# Minibinder interface notes: F420-dependent glucose-6-phosphate dehydrogenase

## The two sequences

The target was an F420-dependent glucose-6-phosphate dehydrogenase from *Pseudoalteromonas*; the sequence used may be a single domain of it.

Target sequence: MSFDKLAHKPFSIGVELPLDNDWANFKQQSNQSFGIPDLANHESRVQLADELGYVAAWVRDVPIYDPQFGDAAQVYETFSYLGYLAAKTKNILLGTAAVVLPLRQPWLVKKAANTVQALSNDRLILGVASGDRPIEYPLFDIDFASRGEQLRESVSLLKGAPKRPLEAGQKLLPEVKDFPLYVAGLAQQSPQWVGENMDGWLAYPGTPDDHQKRVALWRDVAGNKPYVSFIHLNLLDDPDAPIKRHRFGVETGVNGLISELKAMKNAGVNHIGLHFRRNELPIEWALKHIGEHVLPKFHN

The binder was an 83-residue minibinder built from three helices.

Starting design: MSDELIARLDKLFDDFEAAAVAYMKKNGYTRAQVLELITALDGAYYKLFQAFDFSDDPDENEEILSYAKSSLHQVFDNIVAKY

The two are predicted to dock like this:
Amino acid sequence: MSFDKLAHKPFSIGVELPLDNDWANFKQQSNQSFGIPDLANHESRVQLADELGYVAAWVRDVPIYDPQFGDAAQVYETFSYLGYLAAKTKNILLGTAAVVLPLRQPWLVKKAANTVQALSNDRLILGVASGDRPIEYPLFDIDFASRGEQLRESVSLLKGAPKRPLEAGQKLLPEVKDFPLYVAGLAQQSPQWVGENMDGWLAYPGTPDDHQKRVALWRDVAGNKPYVSFIHLNLLDDPDAPIKRHRFGVETGVNGLISELKAMKNAGVNHIGLHFRRNELPIEWALKHIGEHVLPKFHN
Amino acid sequence: MSDELIARLDKLFDDFEAAAVAYMKKNGYTRAQVLELITALDGAYYKLFQAFDFSDDPDENEEILSYAKSSLHQVFDNIVAKY
């Protein structure tokens, strides 16, 4: 039962890293670059989210900043940062959304993931993807066209069925409890393969109606396995500010946010990571305001 | 990005999604054929978006480009879910 700690609740709320509002600051201050966060407060903000009872923090995997993709994510290398966060947090789950598997040697991915699982006291959720940034692949001498096949082989290894097994007496240390393995997007795979091989789905943001349709597909191929998505949030200080939607999220007051999260839950979403890059008000205020007024309504 | 530009981009992608689904359903595409097409197009649209400058401001252009690319991936997920 405790294999996937995210699945313990029918619905939960987390955060997507980085916890910085650089996308909003770009609009308001001409000396801020879009997509490169200010990391001065990264640790204290994740610790705040942990203390307030957000269920998971989601890191990304962007090995090289390219202005044509326009986002450095949390900047720090994914597994190194997870190891750091494992030491600086107590309860919050540590998820990836998502590791670009074809760009990494899979035995080293498993060793890094096992290390984070051990250091975090079993808080890892390993989200994986095939990647969609062709320019990254030549830098690592990896063929972009074969990324779907490479992802399948890496997942097979992560699940304990490598093409080349360890020989007698060899061990991959540390030995750890299994951690959930999620997939982001389509990842170059059929829905059937995803449902059979993965423990959860990290879906792109969408409206509640979008999610209802995607959840129906997910339930058909994967049963009760978690369906996770994200909301790009701009939280306004007027609690009754109406919901203003765009494709990735909402601008709204706290009462509209509660309504949107109820709609996501009713659509069958298991977890929402809140993305604050567009949030115009201070991040700490938004985290605390949601922690006080929103989380108790969903986390009990 | 302005509220007007966001609304125009959202409508563009909504219209593309609806038209693509209608066409493929009318022409008897299976889910497997839809997935094969989407898989082949994944990454290819990157070059198309790189051919356009949406703004003279490089940071604004990056924001618009990021929004458009992410919108296309969302459309792909939605199309598959409608099959």

The complexes were modelled, and every effect on binding described here came from a computed judgement of the interface, not from an experiment.

## The site

The target surface mixed greasy and charged residues. F26, F34, P67, F69, P134, F144, L186, P191, W201, L217 and F248 offered nonpolar contacts. Among them sat the basic residues R147, K213, R214 and R247 and the acidic D132, D210 and D220. Several exposed backbone groups, including those of F34, Y204, P205 and R247, could also take part in hydrogen bonds. Helices 2 and 3 of the binder covered most of this surface, while helix 1 reached R247.

## Helix 1 and the end of helix 3

The first variant carried two swaps, D10E and V80F. In the starting design, D10 on helix 1 lay against the target's R247, and V80 near the end of helix 3 packed against L186. Compared with the incumbent, the variant was expected to bind the target more weakly, so the starting design stayed in place. The contacts did not explain this: E10 touched H246 as well as R247, and F80 reached P191 and L217 in addition to L186. Extra contact may have come at a cost in fit, but the two swaps were not separated.

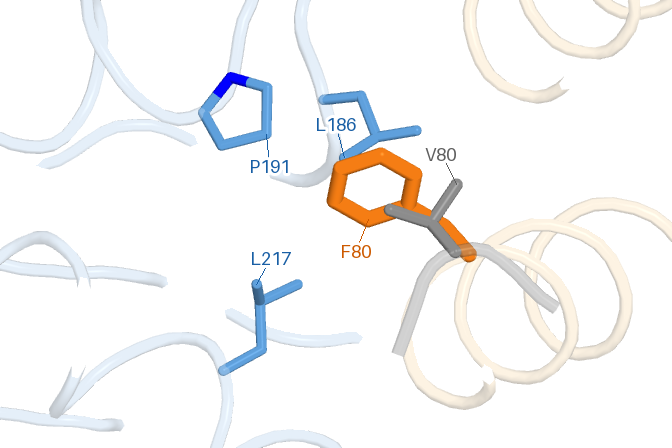
Close-up of V80F with target residues L186, P191 and L217; the old side chain is gray, the new one orange and the target blue. In every panel, a dashed line is a polar contact in that particular model; the text counts only contacts that most of the models share.

## Helix 2 and the middle of helix 3

The next variant combined L35F on helix 2 with Y67R on helix 3. L35 had packed on the target's S190 and P191. Y67 had packed on R247 and F248, its side chain hydrogen-bonding to the backbone of R247. In simulations of the complex, this variant was predicted to bind more favorably than the incumbent, and it became the new one. F35 now lay against L186 and P191, and R31 of the binder gained a salt bridge with the target's D220. R67 kept only F248 and sat near R278, a like charge. The new salt bridge may have helped, but the contacts did not show which swap mattered more.

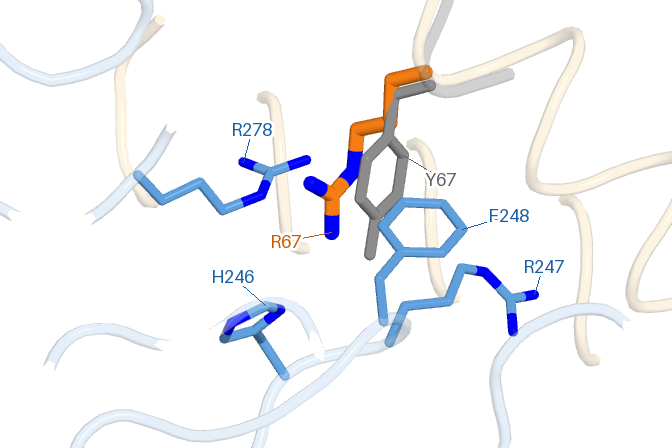
Close-up of Y67R with target residues H246, R247, F248 and R278.

D77E was then tried alone. D77, on helix 3, had packed on the target's R214 and hydrogen-bonded through its side chain to the backbone of Y204. Judged on binding to the target, the variant was predicted to bind more strongly than the incumbent, and it was carried forward. E77 kept the hydrogen bond, formed a salt bridge with R214 and also packed on L186, W201, A203 and Y204. The longer side chain probably reached more of the surface while keeping its negative charge.

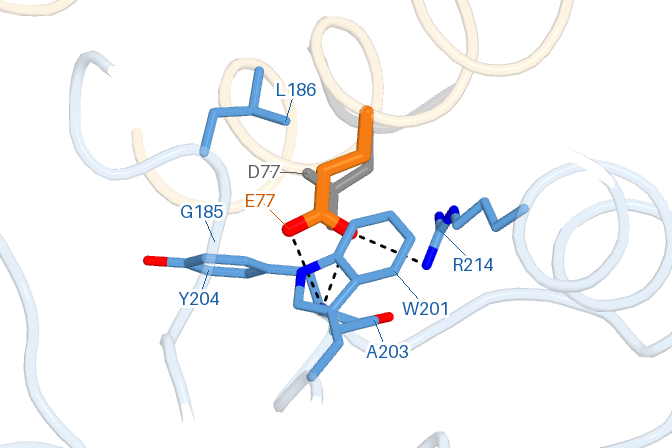
Close-up of D77E with target residues G185, L186, W201, A203, Y204 and R214.

## Around P191, K213 and R214

Three swaps came together next: F35V on helix 2, D57N in the loop before helix 3, and K82Y near the end of helix 3. F35 had packed on S190 and P191, D57 had formed a salt bridge with the target's K27, and K82 had rested on K213. One would have expected this variant to bind about as tightly as the incumbent, which was kept. V35 still touched P191 and Y82 still touched K213, but N57 made no steady contact. The losses may have been small, or offset within the set.

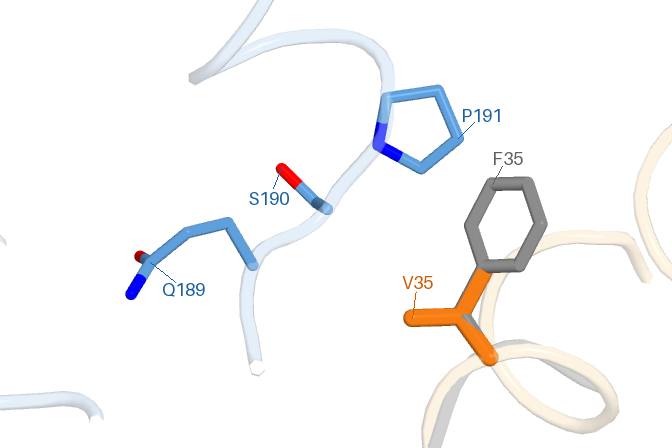
Close-up of F35V with target residues Q189, S190 and P191.

N78W was a single swap on helix 3. N78 had packed on the target's D210 and hydrogen-bonded to R214. In the simulated complex, the variant was predicted to bind far less favorably than the incumbent, which stayed. The model did not settle on a reliable placement for W78, so its contacts could not be read. A plausible reason is that the bulky, mostly nonpolar ring suited this charged spot poorly.

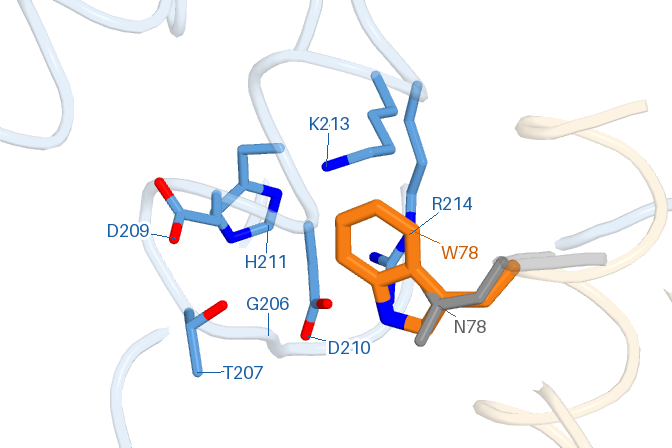
Close-up of N78W, laid onto the earlier design's pose, with target residues G206, T207, D209, D210, H211, K213 and R214.

## The F34 and F248 faces of helix 3

The next variant paired E62A with R67F, both on helix 3. E62 had packed on the target's P67, while R67 had touched F248 with R278 close by. The variant was predicted to bind the target more strongly than the incumbent, and it took over that role. A62 packed on both F34 and P67, F67 lay against R247 and F248, and D10 gained a salt bridge with R247. Replacing two charged side chains with nonpolar ones probably suited these greasy neighbors, though the share of each swap was unknown.

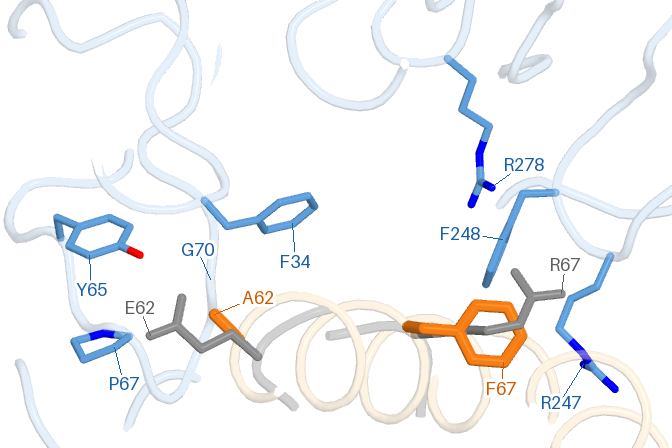
Close-up of E62A and R67F with target residues F34, Y65, P67, G70, R247, F248 and R278.

D59L and S71L followed, again on helix 3. D59 had packed on F26 and S33, with its side chain hydrogen-bonded to the backbone of the target's F34; S71 had packed on R247. This variant was expected to bind much more weakly than the incumbent, which was retained. L59 still touched F26 and S33 but could not make the hydrogen bond. L71 added contact with F248. Loss of the polar contact at 59 may have mattered, but the larger side chain at 71 could also have contributed.

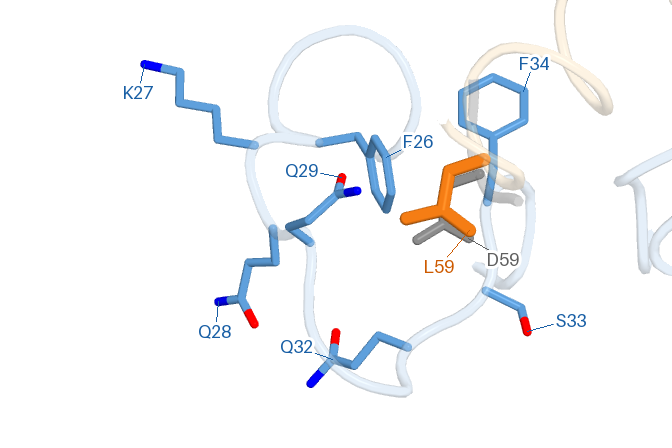
Close-up of D59L with target residues F26, K27, Q28, Q29, Q32, S33 and F34.

## R147, Q188 and K213

One variant joined D42E on helix 2 to E63R on helix 3. D42 had formed a salt bridge with the target's R147 and a hydrogen bond to Q188, and E63 had packed on F34. In simulations with the target, the variant was predicted to bind about as favorably as the incumbent, which was not replaced. E42 kept Q188 but not the salt bridge, while R63 touched F26 and F34. Elsewhere, the R31 salt bridge with D220 disappeared. Gains and losses may simply have balanced.

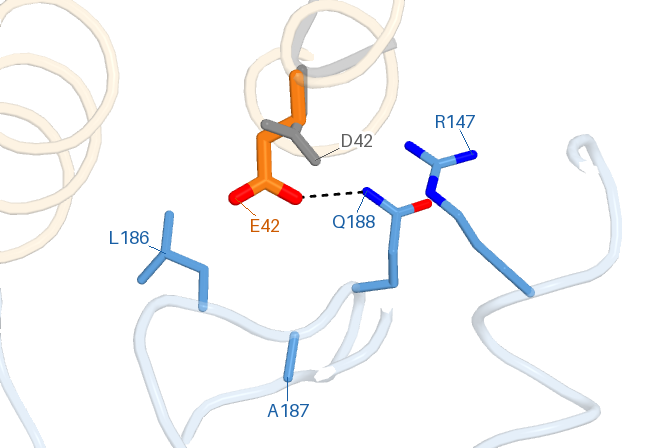
Close-up of D42E with target residues R147, L186, A187 and Q188.

K82N was tested alone on helix 3, where K82 had packed on the target's K213. For binding to the target, it was predicted to be about as strong as the incumbent, so the lysine stayed. N82 made only marginal contact with K213. Since K82 had been facing a like charge, losing most of that contact probably cost little.

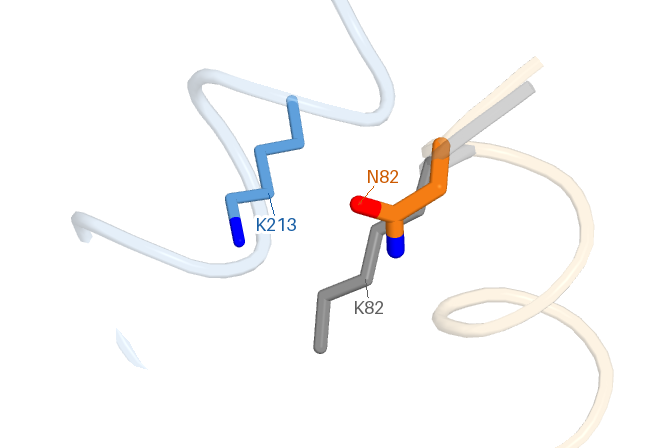
Close-up of K82N with target residue K213.

D42E then returned, this time with K69F and S71A on helix 3. D42 again bridged to R147 and hydrogen-bonded to Q188, the binder's K69 packed on the target's F69, and S71 packed on R247. The variant was expected to bind more tightly than the incumbent, and all three swaps were carried forward. E42 held Q188 without the salt bridge, the binder's F69 met the target's F69, and A71 moved to F248. An aromatic ring facing another was a likely contributor, but K69F was never tested alone.

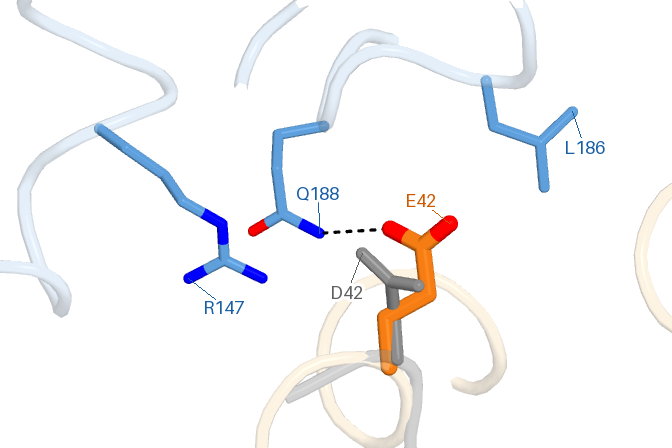
Close-up of D42E with target residues R147, L186 and Q188.

## From Q189 to H232

The next three swaps were T39N and Y46F on helix 2 and S70E on helix 3. T39 had packed on the target's Q188 and hydrogen-bonded to it through its own backbone, Y46 had packed on D132 and P134, and S70 had touched F248. In the modelled complex, the variant was predicted to bind more favorably than the incumbent, and it became the new one. N39 added a side-chain hydrogen bond to the backbone of Q189, F46 also reached F144, and E70 packed on Y204, P205 and F248 while hydrogen-bonding to H232. E42 regained its salt bridge with R147. The added polar contacts probably helped, but the swaps could not be ranked.

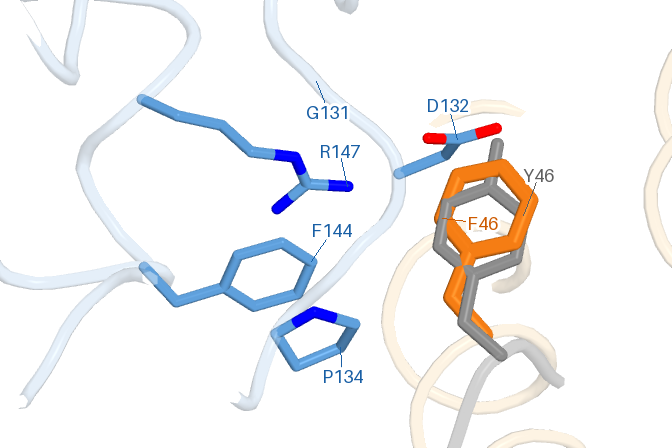
Close-up of Y46F with target residues G131, D132, P134, F144 and R147.

## The surface from L186 to R214

A variant with F52L, L65E and E77R came next. F52, in the loop after helix 2, had hydrogen-bonded through its backbone to the target's Q68; L65 had packed on Q68; and E77 held the salt bridge with R214 and its wide set of neighbors. Predicted binding was much weaker than the incumbent's, so none of the swaps was kept. L52 made no steady contact, E65 still touched Q68, and R77 kept only R214 and gained G185. Placing a positive charge beside R214 was probably unfavorable.

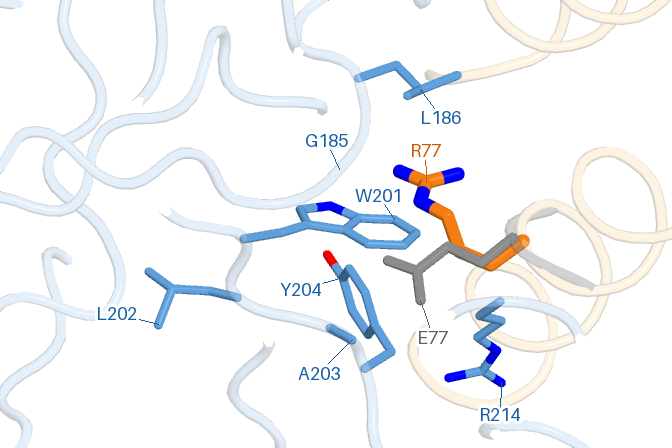
Close-up of E77R with target residues G185, L186, W201, L202, A203, Y204 and R214.

N39R, F76V and E77F were then combined. N39 had its contacts with Q188 and Q189, F76 only grazed L186, and E77 was as before. The variant was expected to bind far more weakly than the incumbent, which stayed. R39 lost the bond to Q189, and V76 made no steady contact. F77 kept all its earlier packing partners but lost the hydrogen bond and salt bridge. Packing alone probably did not replace that polar pairing, although the other swaps may have added to the loss.

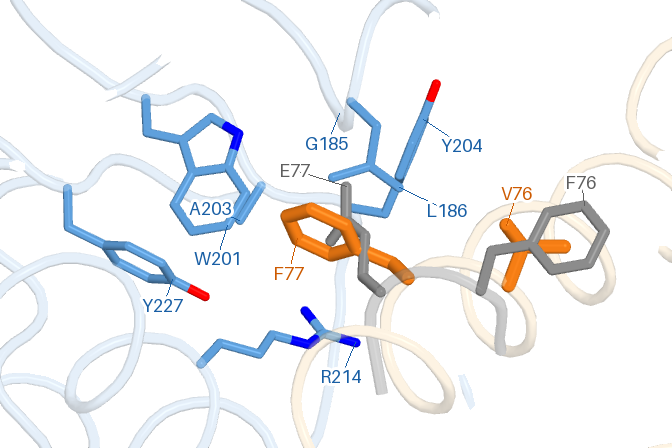
Close-up of E77F and F76V with target residues G185, L186, W201, A203, Y204, R214 and Y227.

D59S and E77P were also tried together. D59 still had its hydrogen bond to the backbone of F34, and E77 its full set of contacts. In simulations of the complex, this variant was predicted to bind far less favorably than the incumbent, which was left unchanged. S59 touched only F26, P77 only L186, and the R31 salt bridge with D220 was gone. Proline is poorly suited to the interior of a helix, so E77P was a likely contributor, but D59S was not isolated.

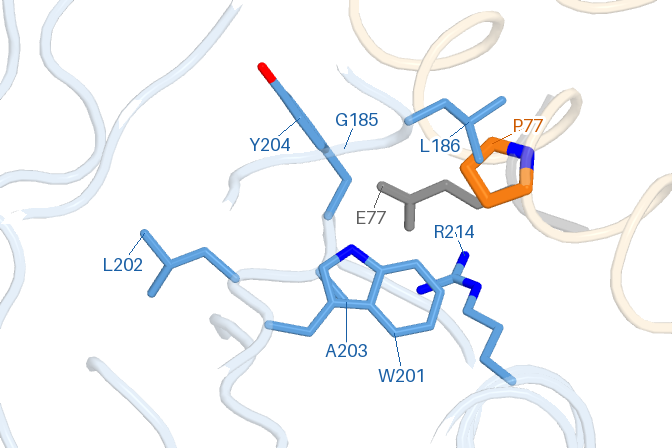
Close-up of E77P with target residues G185, L186, W201, L202, A203, Y204 and R214.

## The best design and what this target wants

The overall best was the incumbent that carried T39N, Y46F and S70E, predicted to bind far more strongly than the starting design.

Final design: MSDELIARLDKLFDDFEAAAVAYMKKNGYTRAQVFELINALEGAYFKLFQAFDFSDDPDENAEILSFAFEALHQVFENIVAKY

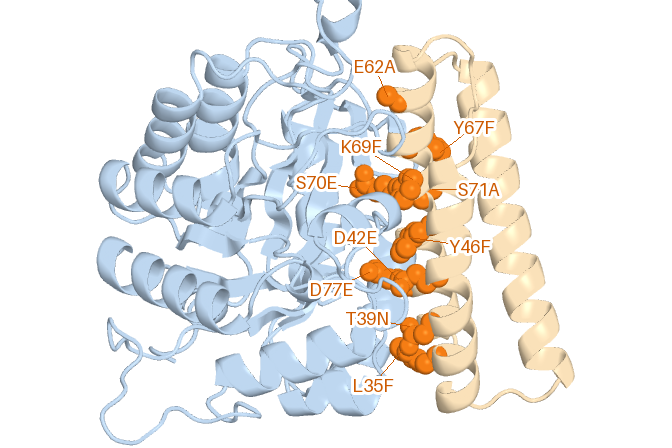
The whole final complex, with the target pale blue, the binder pale orange and the side chains that differ from the start shown as orange spheres.

The predictions favored a binder that matched charge to opposite charge and grease to grease. The clearest case was position 77, where glutamate beat aspartate in a direct comparison; arginine, phenylalanine and proline all came in much weaker variants, though never alone. Near D210 and R214, position 78 favored asparagine over tryptophan. Position 59 seemed to want its aspartate, since both variants that lost it fell sharply, each with another swap present.

Nonpolar side chains looked suitable at 62 and 67, beside F34, P67 and F248, and an aromatic one at 69, opposite the target's F69. At 46, phenylalanine was carried forward beside P134 and F144. At 39 and 70, polar asparagine and acidic glutamate came with gains, but only as part of a set. Position 42 accepted either acid near R147 and Q188. Positions 35 and 82 appeared more forgiving: valine at 35 came in a variant that held level, as did both replacements at 82. What the predictions advised against was bulk at 78, and trading away the acids that faced R214 and the backbone of F34.